A lysine on one helix of the target, a DUF5615 domain-containing protein from Bacteroidota, lies against both the second and third helices of a 70-residue minibinder. All structures and outcomes described here are computed predictions, untested by experiment.

Target sequence: MKILLDENLPVKLKFNLTEFDTYTVRDMSWNSYKNGALLKAAVENEFICFITSDKNIQFQHKLSELNLSFIILNIKLLKWEYIEPLVEKLKETIKTAEIGKIYSIHN

Starting binder: SMSKKERQKEELKEAFRIIAREGKKEGEKRQIVLLDFFVFIENNPQYDLSNEEKEDVMSEVLKEFFGDNQ

This is the structural model for those sequences.
């Protein structure tokens, strides 16, 4: 499963998702892309899941028409201490995520 | 007479038609054309339209060039 992590997520999350083919936006050199360009690059490069803390994507209803699943980490701060408790739920969600669906993860 | 929003919708629709026409000519899939619409909107913040209004225009143009979605 080829997974894209949004730019602002801590790199430590990548190293806790090693059972998947996990890449960051920085790994791909896409760190200056706006959301539309980023999602286009993700689809074109065979990514199947995009993980972000940007809650605004849930209001983009056209995302259901893309060959991507979307997982929103609903966290207070972009720090590892807030993400670490969610890692096991995140792994389970990745495994069961459906293309074109948006999932929100919180504690 | 057309309101400002109606004029902006028509302008956006014409821009999306150009994008969709070129995309279809190049054999792009519907989802890539949709993503090109997103890229265009991000690069053109002058449009004072809600997300719903933008999505309505996207749906209309996609239907025109690719038929009903699903």
């Amino acid at each position: 499963m080829k997974i894209l992590l949004d730019e602002n997520l801590p790199v430590k999350l990548k190293f806790n998702l090693t059972e998947f083919d996990t890449y960051t936006v920085r790994d791909m050199s896409w760190n200056s892309y706006k959301n539309g360009a980023l999602l286009k690059a993700a689809v074109e490069n065979e990514f199947i899941c995009f993980i972000t803390s940007d809650k605004n994507i849930q209001f983009q209803h056209k995302l259901s028409e893309l060959n991507l699943s979307f997982i929103i980490l609903n966290i207070k701060l972009l720090k590892w201490e807030y993400i670490e408790p969610l890692v096991e739920k995140l792994k389970e969600t990745i495994k069961t995520a459906e293309i074109g669906k948006i999932y929100s993860i919180h504690n | 007479s057309m309101s400002k929003k109606e004029r902006q919708k028509e302008e956006l629709k014409e821009a999306f038609r150009i994008i969709a026409r070129e995309g279809k000519k190049e054999g792009e899939k519907r989802q890539i054309v949709l993503l090109d619409f997103f890229v265009f909107i991000e690069n053109n913040p002058q449009y004072d339209l809600s997300n719903e209004e933008k999505e309505d225009v996207m749906s209309e143009v996609l239907k025109e060039f690719f038929g009903d979605n699903q």

That lysine is Lys62. Nearby, binder Leu35 rests in a largely nonpolar patch formed by target Leu39, Lys40, Val43 and Leu66. Each trial mutates the running best, initially the starting binder, and mutations carry forward only when the variant improves on it.

Trial 1 combines F38L and L62Y. Binder Phe38 lies against target Lys62, while binder Leu62 grazes target Glu65. With this pair included, the binder is predicted to underperform the running best. Tyr62 meets target Lys62 and hydrogen-bonds to Glu65, but Leu38 only brushes the target, and binder Glu55 and Met58 lose hold of Lys62. Those losses probably outweigh the new bond.

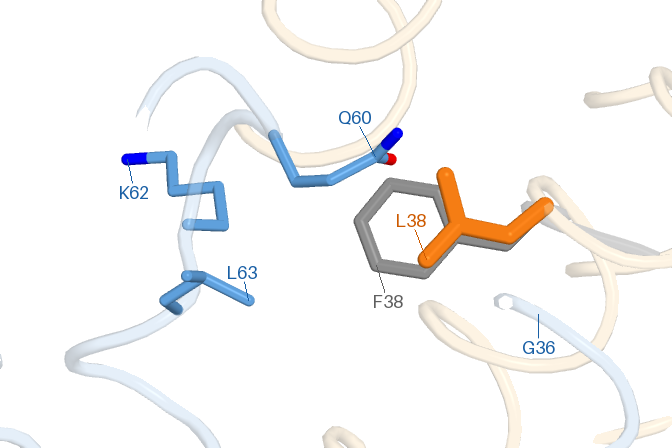
F38L, with the old side chain gray, the new one orange, and target Gly36, Gln60, Lys62 and Leu63 blue. Throughout, dashed lines are the polar contacts of just the one model drawn; the text counts only contacts that most of the models share.

Trial 2 makes E42F and N69V. Binder Glu42 hydrogen-bonds to the backbone of target Asn35 and Gly36, and binder Asn69 skims target Glu65. The pair greatly impairs predicted binding. No reliable binding mode emerges, perhaps because phenylalanine cannot accept the hydrogen bonds offered at the start of a target helix.

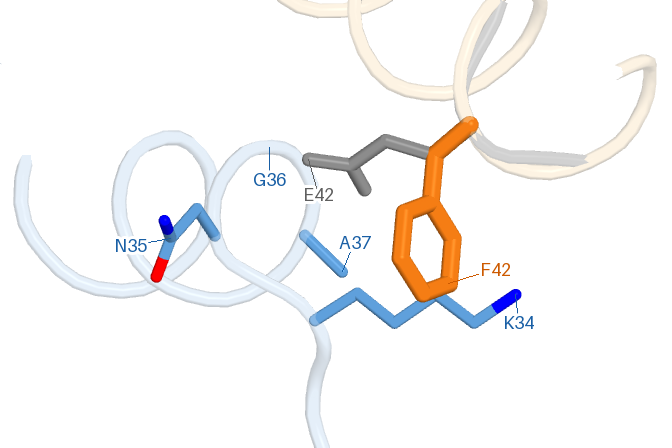
E42F laid onto the earlier pose, beside target Lys34, Asn35, Gly36 and Ala37.

Trial 3 introduces L34P and F38L, replacing residues that both touch target Lys62. Relative to the running best, the modelled interaction is much weaker. The binder cannot be placed with confidence. Proline plausibly disrupts its second helix, although the loss of the aromatic ring may also contribute.

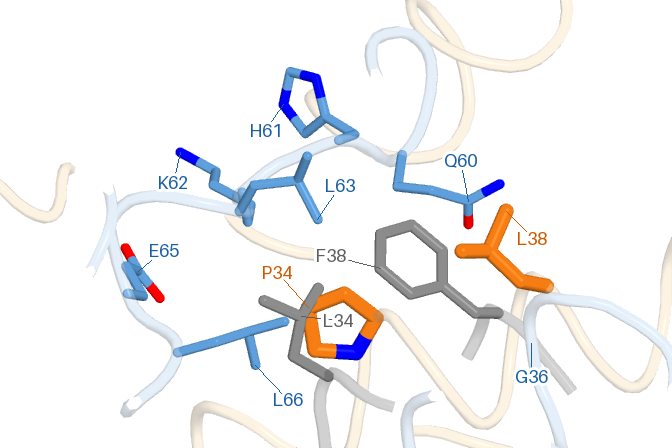
L34P and F38L near target Gln60, His61, Lys62 and Glu65.

Trial 4 pairs L35I, at the nonpolar patch, with E42R, where the glutamate bonds to the target backbone. The prediction is severely impaired binding, with no dependable pose. Isoleucine branches close to the backbone and may fit poorly, while arginine brings positive charge to a helix end that generally prefers negative charge.

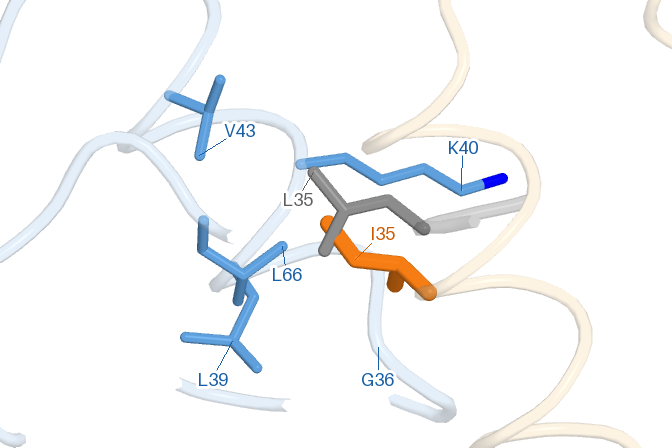
L35I among target Leu39, Lys40, Val43 and Leu66.

Trial 5 makes R30M and F38M. Binder Arg30 forms a salt bridge with target Glu65 and sits near target Lys62, which Phe38 touches. Predicted binding moves sharply downward, and the complex is uncertain. Any relief of repulsion from the lysine apparently cannot offset removing both the salt bridge and the ring.

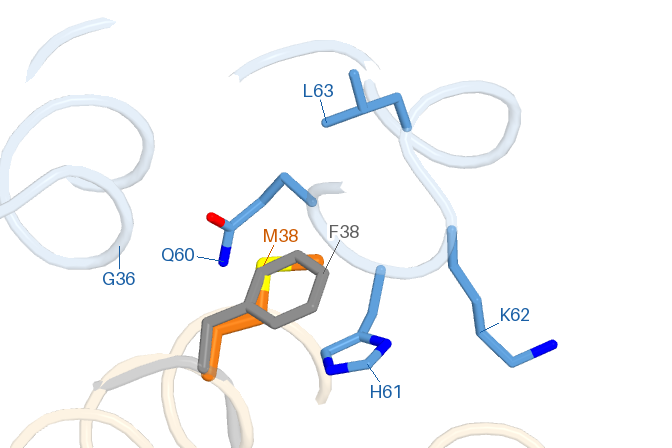
F38M near target Gly36, Gln60, His61, Lys62 and Leu63.

Trial 6 combines A15E and N69L. Binder Ala15 has no steady target contact, and Asn69 just reaches target Glu65. This variant is predicted to perform better than the running best, so both mutations stay. Leu69 now rests against Glu65, possibly covering the nonpolar stem of that side chain. Binder Glu15 makes no steady contact, though an indirect contribution cannot be excluded.

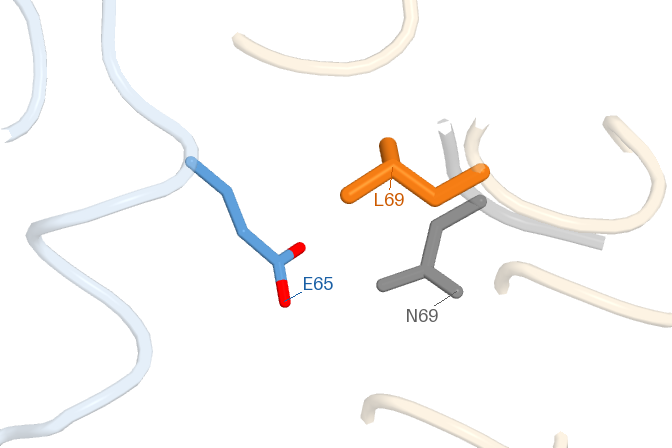
N69L beside target Glu65.

Trial 7 tests L35V and E55Q. Binder Leu35 occupies the nonpolar patch, and Glu55 hydrogen-bonds to the backbone of target His61 and Lys62. With these mutations, the binder is expected to fall far behind the running best. Val35 retains target Lys40 and Leu66 but loses Leu39 and Val43, while Gln55 bonds to the backbone of target Phe59 instead. Neighbouring binder residues take up some lost contacts, but seemingly cannot compensate for the shorter side chain and rearranged bonds.

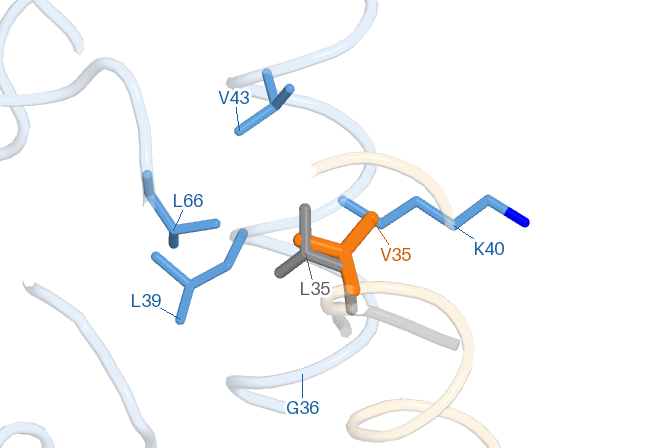
L35V among target Leu39, Lys40, Val43 and Leu66.

Trial 8 pairs D36Y with E55Q. Binder Asp36 forms a salt bridge with target Lys40, and Glu55 holds the target backbone around His61. The pair greatly impairs computed binding and leaves no trustworthy pose. Removing acids from beside the target's lysines probably costs electrostatic attraction.

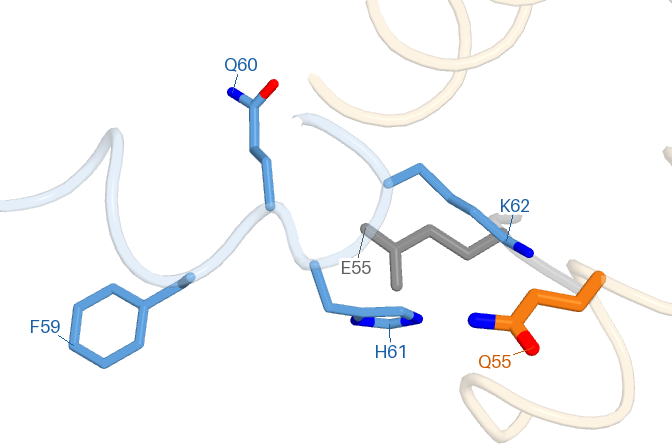
E55Q beside target Phe59, Gln60, His61 and Lys62.

Trial 9 makes V39I and E42D. Binder Val39 covers target Gly36 and Ala37, while Glu42 engages target Lys34, Asn35 and Gly36. The predicted interaction becomes much stronger, and this variant is the new running best. Ile39 keeps the valine's contacts and also reaches target Lys40. Asp42 gives up Asn35 but retains the bonds to Lys34 and Gly36, and binder Glu55 gains a hydrogen bond to target His61. Fuller packing and a shorter, less flexible acid may both help.

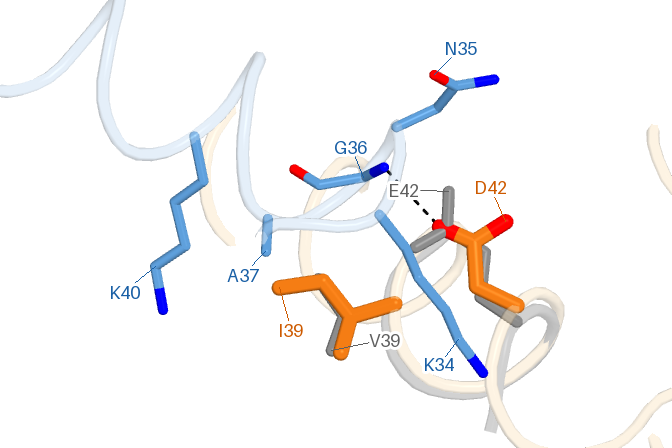
V39I and E42D against target Lys34, Asn35, Gly36, Ala37 and Lys40.

Trial 10 introduces L35Y at the nonpolar patch and N43S, where the asparagine grazes target Lys34. The prediction is greatly impaired binding. No pose is reliable, and a likely explanation is that tyrosine is too bulky and polar for the leucine's place.

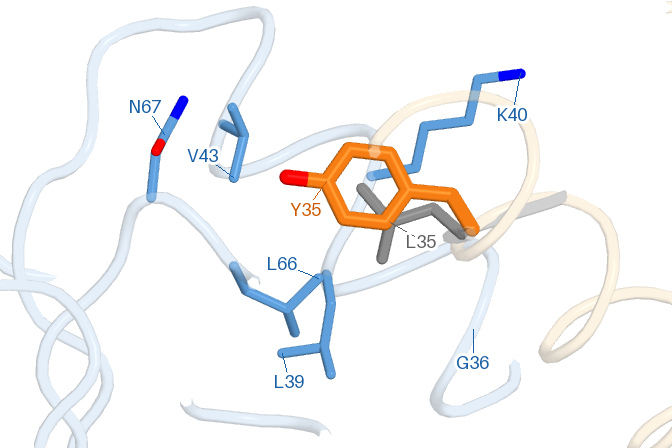
L35Y among target Leu39, Lys40, Val43, Leu66 and Asn67.

Trial 11 combines I32M and I39Q. Binder Ile32 lightly touches target Lys40, Val43 and Glu44, while Ile39 covers target Gly36, Ala37 and Lys40. Predicted binding moves steeply downward. Met32 settles against Lys40 and Glu44, but Gln39 keeps only Ala37, and binder Glu55 loses its added bond to target His61. A polar amide probably covers this surface less well than isoleucine.

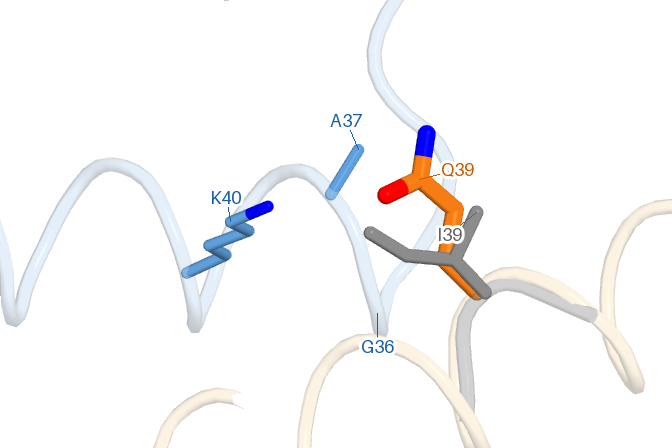
I39Q against target Gly36, Ala37 and Lys40.

Trial 12 makes L35S and L62F, replacing the leucine in the nonpolar patch and the one at the edge of target Glu65. The variant is predicted to perform far worse than the running best. Its placement is unresolved, but small, polar serine would presumably leave the patch uncovered.

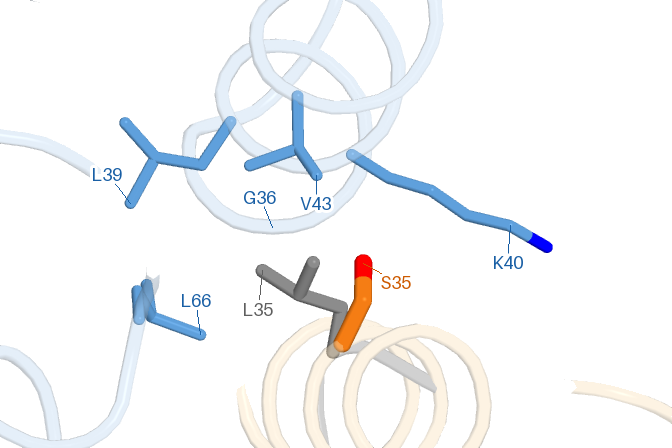
L35S laid onto the earlier pose, among target Leu39, Lys40, Val43 and Leu66.

Trial 13 tests E52D and K54F in the binder's third helix, where neither original residue steadily touches the target. With both included, the binder is predicted to outbind the running best, and both are kept. Asp52 brushes target His61, while Phe54 lies against target Phe59. Binder Phe38 and Ile41 also gain contact with Phe59, suggesting a hydrophobic cluster that more than repays a lost bond between binder Glu55 and the backbone of target Lys62.

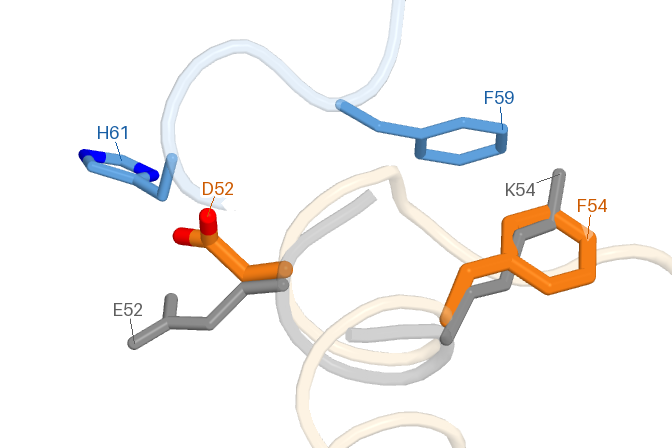
E52D and K54F beside target Phe59 and His61.

Trial 14 pairs I32H with I39G. Binder Ile32 skirts the target near Val43, and Ile39 covers target Gly36, Ala37 and Lys40. The pair severely impairs predicted binding, and no convincing complex forms. Glycine removes the packing side chain and may also loosen the binder's helix, while the histidine's share is unknown.

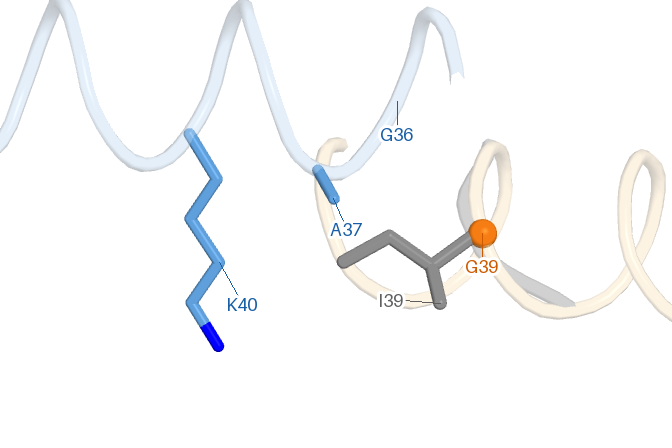
I39G laid onto the earlier pose, against target Gly36, Ala37 and Lys40.

Trial 15 makes R30Q and N51L. Binder Arg30 pairs with target Glu65, and Asn51 rests on target Phe59. Relative to the running best, the modelled interaction is weaker. Leu51 still meets Phe59, but Gln30 scarcely reaches Glu65, and binder Leu69 loses its contact there too. The missing salt bridge is the likeliest cause.

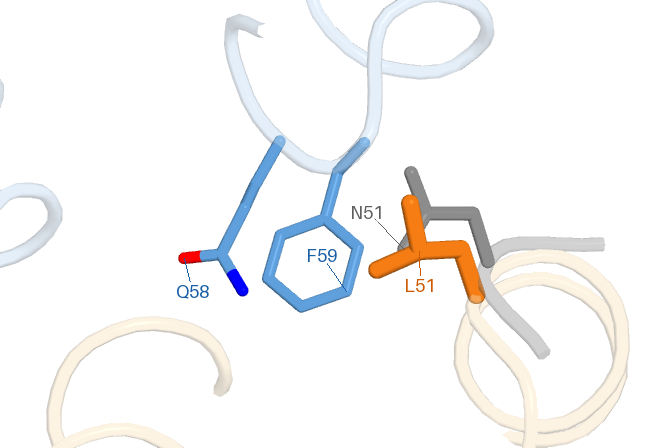
N51L beside target Gln58 and Phe59.

Trial 16 combines L35F at the nonpolar patch with D42R, where the aspartate bonds to target Lys34 and Gly36. The prediction is much poorer binding, without a credible pose. The ring may crowd the patch, and arginine probably cannot replace an acid at the start of the target helix.

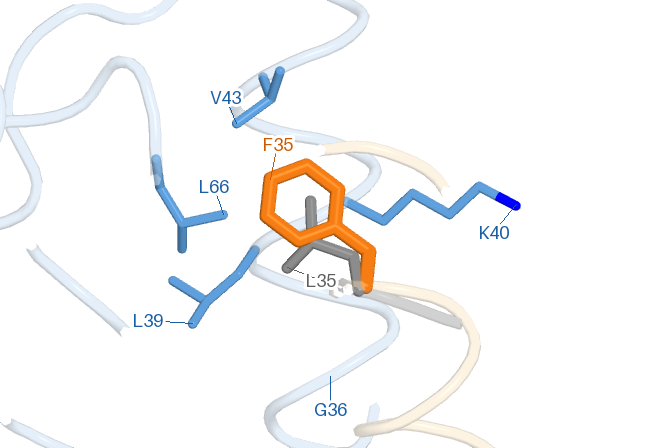
L35F laid onto the earlier pose, among target Leu39, Lys40, Val43 and Leu66.

The best design overall is that of trial 13. It carries A15E, V39I, E42D, E52D, K54F and N69L, and is predicted to bind far better than the starting binder.

Final binder: SMSKKERQKEELKEEFRIIAREGKKEGEKRQIVLLDFFIFIDNNPQYDLSNDEFEDVMSEVLKEFFGDLQ

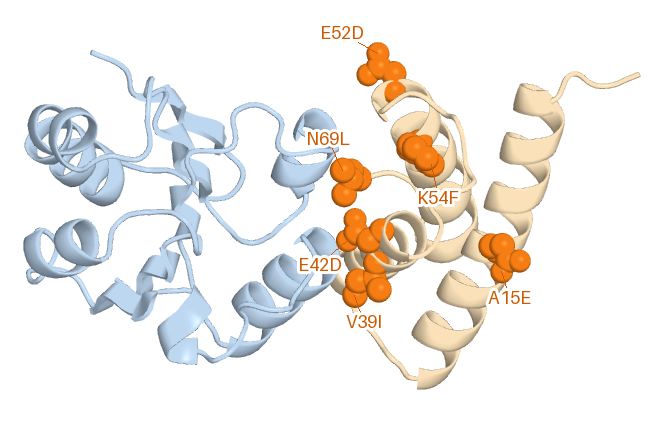
The final complex, with the target pale blue, the binder pale orange and the mutated side chains as orange spheres.

Against this target, the predictions favor closely fitted nonpolar side chains bordered by charged ones. On the binder's second helix, that means leucine at 35 for the nonpolar patch, isoleucine at 39 over target Gly36, Ala37 and Lys40, and phenylalanine at 38 against target Phe59 and Lys62. Binder Ile41, Phe54 and Met58 extend the packing around Phe59, and Leu69 covers target Glu65.

Around this core, the predictions favor a short acid at binder position 42 for the backbone of target Gly36, and glutamate at 55 for target His61 and the nearby backbone. They also favor keeping the salt bridges from binder Arg30 to target Glu65 and from binder Asp36 to target Lys40. Variants fare worse when they reshape Leu35, replace Phe38, make position 39 polar, neutralize or reverse these charges, or put proline or glycine in the second helix. Because the mutations come in pairs, each single-position preference remains an inference.